The target is a DUF309 domain-containing protein from a Marinimicrobia bacterium: MTKEEKLFNKGIIAFNNRQFYDAHEFWEDLWLNYKLEDAKFVQGLIQLAVSYFHFFNKNLNGARSMMKKCLTKFEPYQRVRGVDVISLKTQIIRVQNYFNEIEDTSIIEDSYIIILKVIHE

The starting design is a 71-residue minibinder: GDEEPVARVRELKGDAEALERYLAELVEEHGARAVALLMRVHLEAWGPEQDDPEPVRVLRDAFRKARRRAQ

Folding the sequences together gives this model.
Amino acid sequence: MTKEEKLFNKGIIAFNNRQFYDAHEFWEDLWLNYKLEDAKFVQGLIQLAVSYFHFFNKNLNGARSMMKKCLTKFEPYQRVRGVDVISLKTQIIRVQNYFNEIEDTSIIEDSYIIILKVIHE
Amino acid sequence: GDEEPVARVRELKGDAEALERYLAELVEEHGARAVALLMRVHLEAWGPEQDDPEPVRVLRDAFRKARRRAQ
Repeated sequence: MTKEEKLFNKGIIAFNNRQFYDAHEFWEDLWLNYKLEDAKFVQGLIQLAVSYFHFFNKNLNGARSMMKKCLTKFEPYQRVRGVDVISLKTQIIRVQNYFNEIEDTSIIEDSYIIILKVIHE
Repeated sequence: GDEEPVARVRELKGDAEALERYLAELVEEHGARAVALLMRVHLEAWGPEQDDPEPVRVLRDAFRKARRRAQ
């Protein structure tokens, strides 16, 4: 497994453990230090992690802004690095609508916290 | 009056030592709040039109040094 692949996977693991700050750092290392064909996809992942980071740090406006931005970054993709981006975009739209409906960050049902699935075929 | 930490970080762009000292003060005084503010600065640097990663690299390096000092 290459250093690039390890960084991507560490970000996935951290994100799925709700370690959103760590996930963003791993993916940012990837984005800053490698020439990426899928740079916008990685930027989208970083913004998704940052959205949840803001949410859990009581910054609803920041969470809303980043959820919207990450959706835009994912627009050109269908499947990247084993991630079903079509499905991911649908999940992001659902979370975005939820963030826009609530008034504060006091509670969130687990179903609104995305789990990233990586499936290689 | 008081400056937004984001505006202050922009003013210190290009001065890595001053940026590190300022971020260390933020982390020491505000902890998680300083981290959240720093994440907002990263987001502004990552706008759709931002292609140059160098400002992000400088800020990130300074913040990592600041966090190590605060431990």

The site on the target is mostly helical. It offers aromatic and hydrophobic side chains, including Tyr21, Trp31, Leu32, Val50 and Phe53, alongside His24, the acidic Glu25, Glu28 and Asp29, and polar residues such as Asn57 and Asn59. All structures and effects described here are computed predictions, untested by experiment. Each trial makes one change to the working design, the best sequence so far.

## Trial 1: Gly47 to Tyr

Changing Gly47 to Tyr, in the binder's third helix, is predicted to make binding worse. Neither version can be placed reliably on the target, so contacts cannot explain the difference. The starting sequence remains the working design.

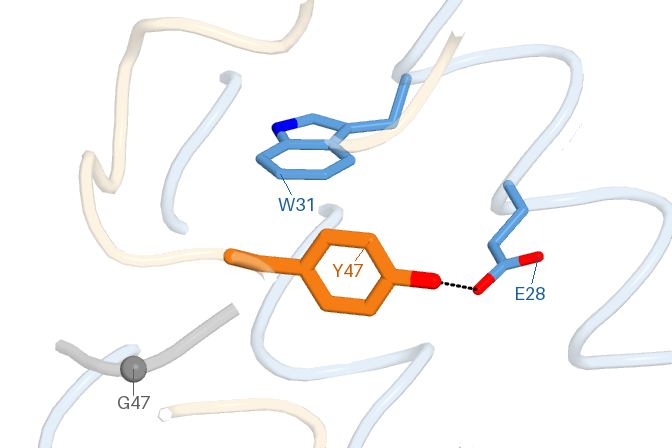
Gly47 to Tyr near target Glu28 and Trp31, with the old residue in gray, the new one in orange and target residues in blue. Here and below, any dashes link polar atoms that lie close in one sampled model; the text follows the consensus of the predictions, so the two can differ.

## Trial 2: His42 to Tyr

With His42 changed to Tyr, also in the third helix, the design is predicted to bind far better. The binder, previously without a reliable placement, now has one: Tyr42 rests against target His24 and Glu28 and forms a hydrogen bond with Glu28. Tyrosine reaches farther than histidine, which may let its hydroxyl meet the carboxylate while its ring covers the surface. Tyr42 joins the working design.

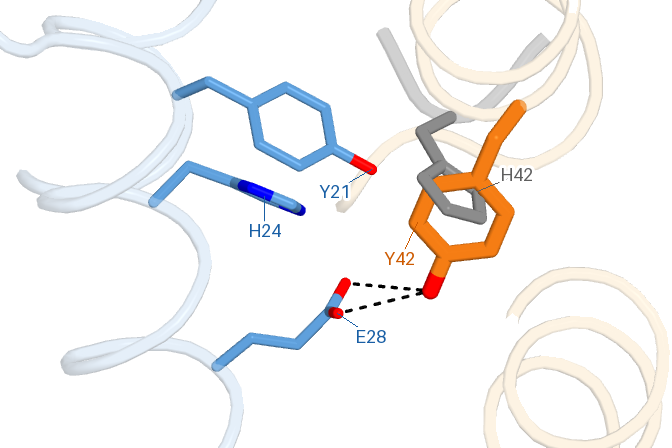
His42 to Tyr, with target Tyr21, His24 and Glu28.

## Trial 3: Met39 to Tyr

One helical turn away, Met39 to Tyr is predicted to destabilize the complex. Methionine lies against both Tyr21 and Phe53 of the target, whereas tyrosine keeps only Tyr21. Elsewhere, binder Glu49 gains contact with target Lys69, and binder Arg67 stops resting against Tyr21. A rigid ring probably adapts less well to the two aromatics than a flexible chain does. Met39 stays.

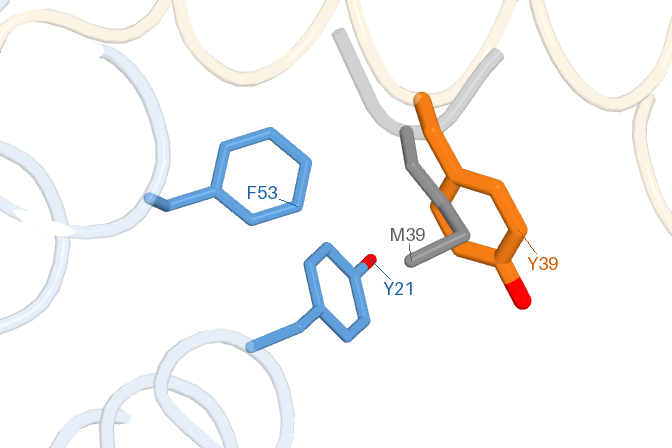
Met39 to Tyr, with target Tyr21 and Phe53.

## Trial 4: Gly47 to Tyr, alongside Tyr42

Gly47 to Tyr returns, now with Tyr42 present, and the variant is predicted to bind far worse. Gly47 makes no consistent target contact, yet replacing it leaves the binder's placement uncertain. There may be too little room for a ring, though the contacts do not show this.

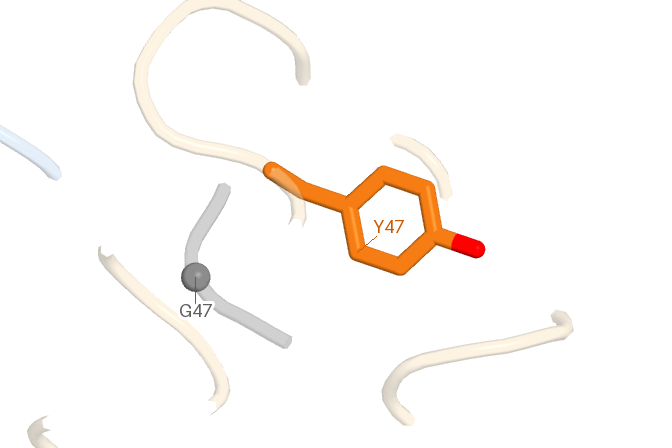
Gly47 to Tyr, with no target residue close enough to draw.

## Trial 5: Tyr42 to Leu

Tyr42 to Leu is predicted to destabilize the complex severely. The tyrosine touches target His24 and Glu28, while the leucine variant has no dependable binding arrangement. Leucine offers neither a flat ring nor a hydroxyl for Glu28, suggesting that hydrophobicity alone is insufficient here.

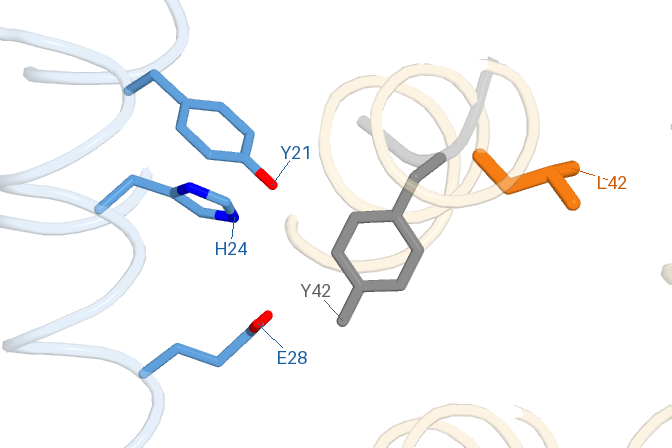
Tyr42 to Leu, with target Tyr21, His24 and Glu28.

## Trial 6: Met39 to Leu

Changing Met39 to Leu gives a design predicted to bind much worse. Methionine's contacts with target Tyr21 and Phe53 give way to an uncertain placement of the whole binder. The swap looks conservative, but leucine is shorter and branched. Together with the tyrosine result, this suggests that methionine's reach and flexibility matter.

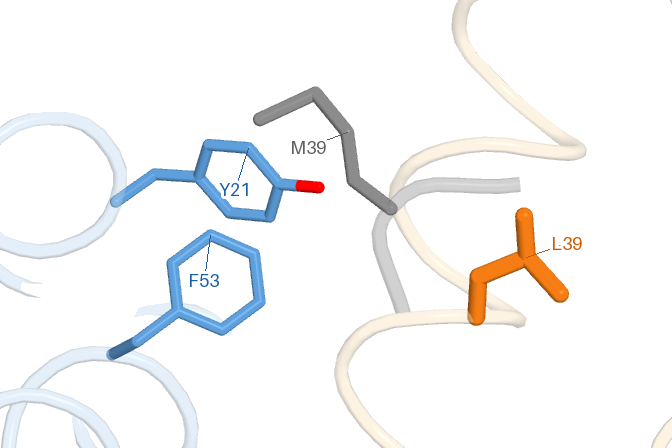
Met39 to Leu, with target Tyr21 and Phe53.

## Trial 7: Arg40 to Phe

Arg40 to Phe, in the third helix, is predicted to destabilize the complex greatly. Arginine only grazes target Phe53, Asn57 and Asn59. Phenylalanine meets Tyr21, His24, Val50 and Phe53 as the binder shifts, bringing binder Arg33 to Asn57 and binder Ala36 to Phe53.

Meanwhile, binder Met39 loses both aromatic partners, and Tyr42 loses target His24. The new ring seems to claim this patch at the expense of a better arrangement.

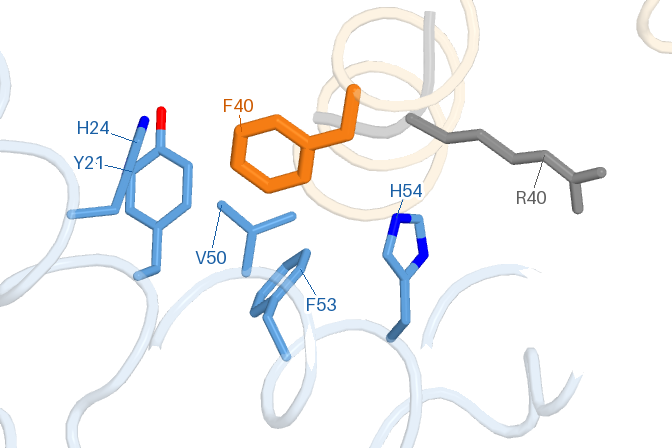
Arg40 to Phe, with target Tyr21, His24, Val50, Phe53 and His54.

## Trial 8: Arg40 to Tyr

With Arg40 changed to Tyr, predicted binding is far worse. Tyrosine trades arginine's light contacts for one with target His54. Binder Tyr42 loses target His24, binder Glu44 loses its hydrogen bond to target Asn59, and binder Arg67 loses its salt bridge to target Glu25. Again, a local gain appears to cost more elsewhere.

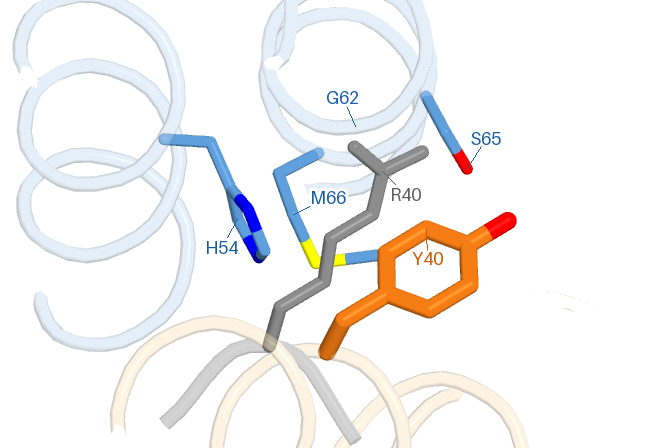
Arg40 to Tyr, with target His54, Gly62, Ser65 and Met66.

## Trial 9: Tyr42 to Met

The Tyr42 to Met variant is predicted to bind much worse. Methionine merely brushes target Tyr21 and His24 and cannot replace tyrosine's hydrogen bond to Glu28. Hydrogen bonds from binder Gln50 to target Gln43 and from binder Arg67 to target Tyr21 also disappear. Both replacements at position 42 point to a need for the ring, its hydroxyl or both.

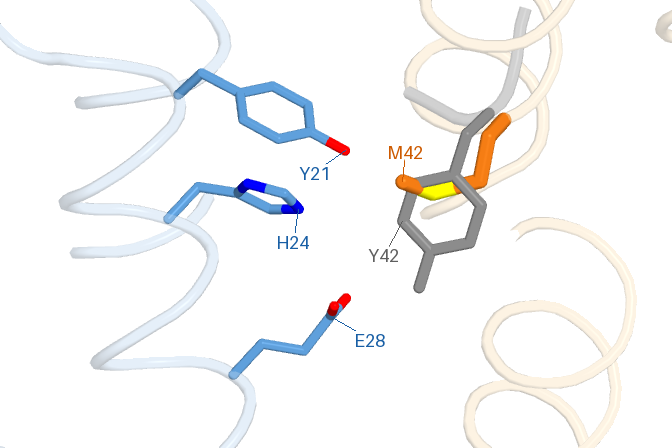
Tyr42 to Met, with target Tyr21, His24 and Glu28.

## Trial 10: Arg40 to Gln

A large destabilization is predicted for Arg40 to Gln. The faint contacts with target Phe53, Asn57 and Asn59 make arginine look dispensable, but with glutamine the binder has no reliable position. Ring bulk therefore cannot explain every result here. Arginine's length or positive charge, missing from all three replacements, may be what counts.

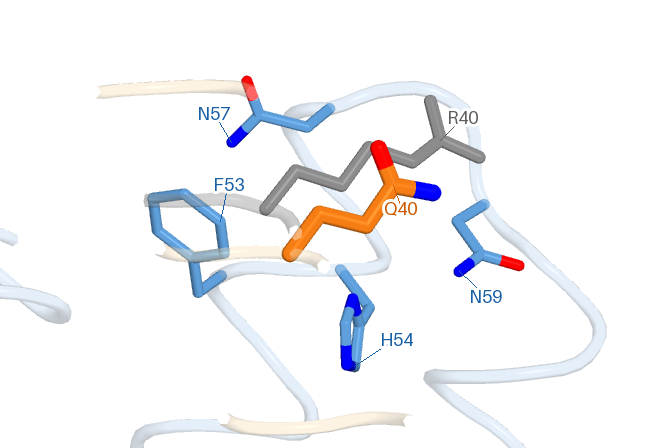
Arg40 to Gln, with target Phe53, His54, Asn57 and Asn59.

## Trial 11: Leu43 to Arg

Leu43 to Arg, in the third helix, is predicted to make binding far worse. Leucine nestles among target Tyr21, His24, Val50 and Phe53, whereas the arginine variant cannot be placed with confidence. Burying a charge in this largely hydrophobic patch is probably too costly, since it means shedding water with little in return.

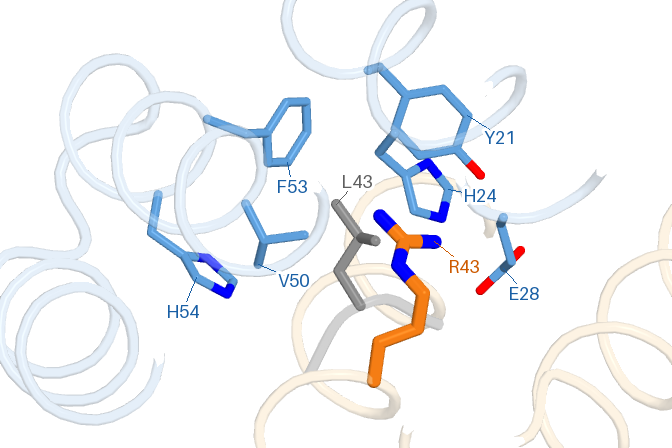
Leu43 to Arg, with target Tyr21, His24, Glu28, Val50, Phe53 and His54.

## Trial 12: Glu44 to Phe

Next door, Glu44 to Phe is predicted to destabilize the complex sharply. Glutamate forms a hydrogen bond with Asn59 in a target loop. A phenyl ring cannot supply that bond, which may be why the variant's placement becomes uncertain. The working design still differs from the start only by Tyr42.

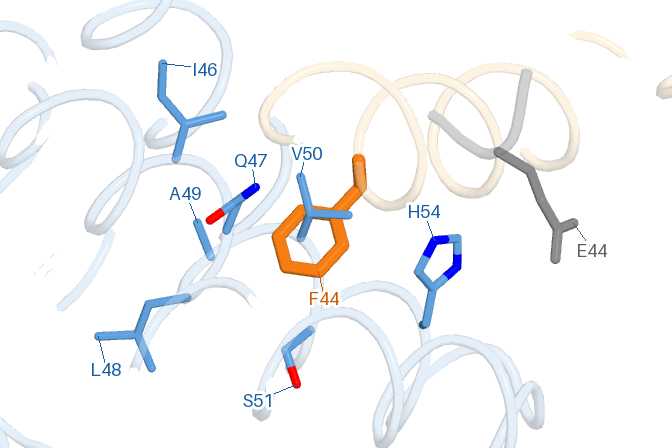
Glu44 to Phe, with target residues including Ile46, Gln47, Val50 and His54.

## Trial 13: Glu49 to Val

Changing Glu49 to Val, near the end of the third helix, is predicted to stabilize the complex greatly. Glutamate only skims target Lys69 and Lys73, and valine makes no consistent target contact.

The gains lie elsewhere: binder Arg40 settles against target Asn57, Tyr42 against target Tyr21, and Trp46 against target Ile46. Binder Gln50 loses its backbone hydrogen bond to target Gln43, and binder Arg60 leaves target Leu32. Valine may subtly alter how the helix sits, but its own contacts do not explain the result. Val49 is carried forward with Tyr42.

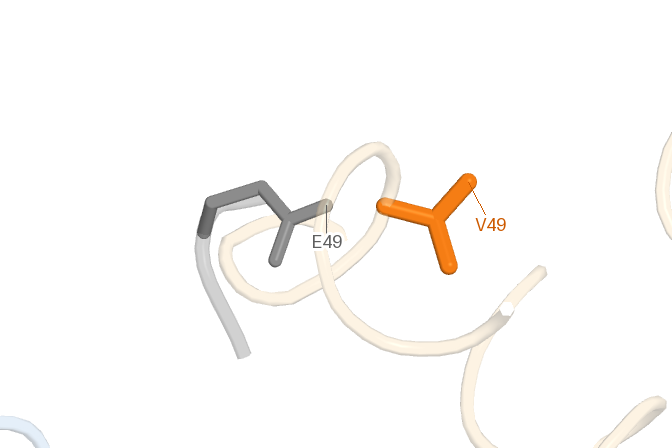
Glu49 to Val, with no target residue near enough to show.

## Trial 14: Val56 to Phe

In the fourth helix, Val56 to Phe yields a design predicted to bind far worse. Both side chains touch target Glu28, Trp31 and Leu32. Binder Arg60 regains Leu32, but binder Tyr42, Trp46 and Pro53 lose target Tyr21, Val50 and Trp31, respectively. The larger ring may act as a wedge where valine already fills the space.

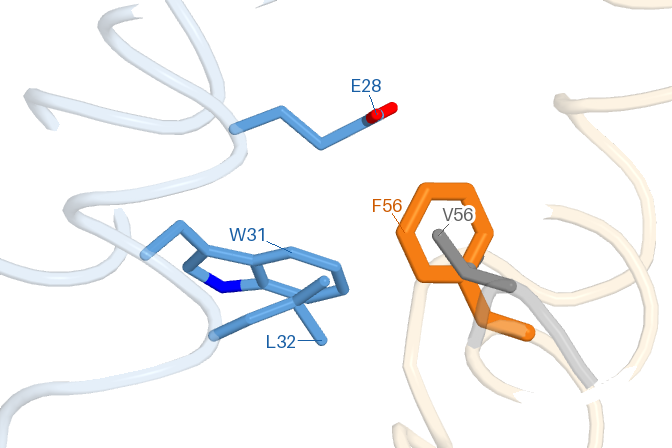
Val56 to Phe, with target Glu28, Trp31 and Leu32.

## Trial 15: Arg67 to Tyr

Farther along that helix, Arg67 to Tyr is predicted to destabilize the complex strongly. Either residue lies against target Tyr21, but only arginine forms a salt bridge with Glu25, and the variant sits differently on the target. The charge pair plausibly helps orient the binder.

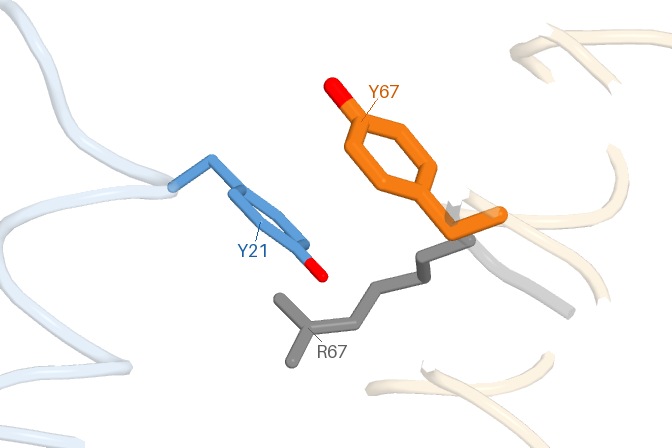
Arg67 to Tyr, with target Tyr21.

## Trial 16: Asp52 to Gln

Asp52 to Gln, in the loop between the third and fourth helices, leads to much worse predicted binding. Both residues make only glancing contact with target Trp31, yet binder Arg40 no longer rests against target Asn57, nor Val56 against target Glu28. Local contacts offer no explanation. Aspartate often caps the start of a helix, so it may help position the fourth. Asp52 stays.

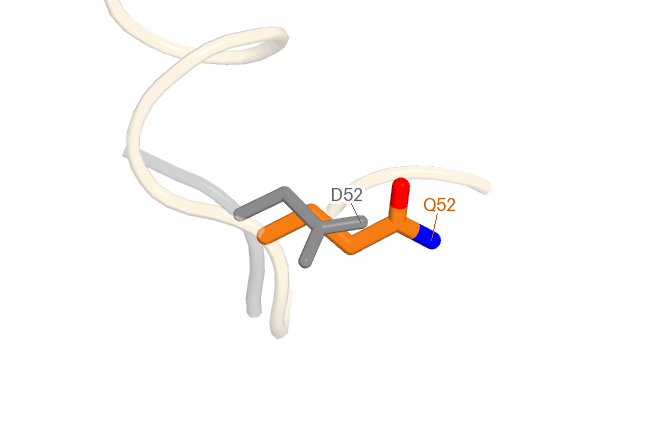
Asp52 to Gln, with no target residue close enough to appear.

## What this target wants

The best design carries His42 to Tyr and Glu49 to Val, and is predicted to bind far better than the start: GDEEPVARVRELKGDAEALERYLAELVEEHGARAVALLMRVYLEAWGPVQDDPEPVRVLRDAFRKARRRAQ

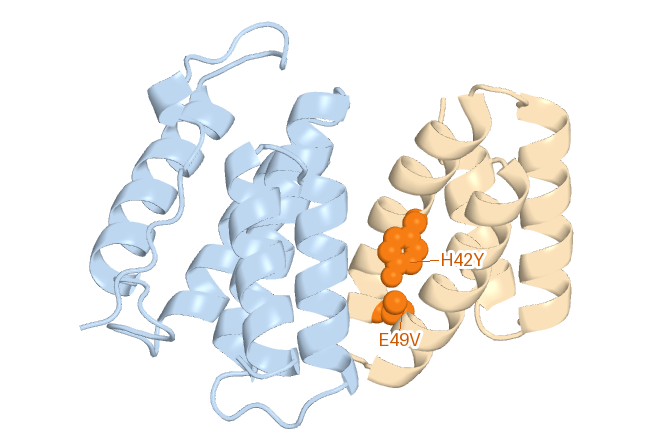
The whole final complex, with the target in pale blue, the binder in pale orange, and the Tyr42 and Val49 side chains as orange spheres.

The modelled interface is confident and rests mainly on the binder's third and fourth helices. In the third, the predictions favor a flexible Met39 and a hydrophobic Leu43 against target Tyr21 and Phe53. At position 42 they favor tyrosine, which covers target Tyr21 and His24 while hydrogen bonding to Glu28. Binder Trp46, never varied, also bonds to Glu28 and meets target Ile46, Val50 and Met66. Nearby, the long Arg40 lies along target Phe53 and Asn57, and Glu44 accepts a hydrogen bond from target Asn59.

In the fourth helix, the predictions favor a compact Val56 beside target Trp31 and Leu32, and positive charge facing the target's acids. Arg60 pairs with Glu28 and Asp29, Arg64 with Asp29, and Arg67 with Glu25, although only Arg67 is varied here. Around the connecting loop, binder Gln50 bonds to target Gln47, and binder Asp51 to target Gln43 and Lys73. The binder's Gly47, Val49 and Asp52 are preferred to the alternatives tried despite little or no direct contact.

The predictions argue against new aromatic rings at binder positions 39, 40, 44, 47, 56 and 67, against arginine in the hydrophobic patch, and against giving up the polar links to target Glu25, Glu28 and Asn59. They favor side chains that preserve the fit of both helices over those that gain one contact while disturbing the rest.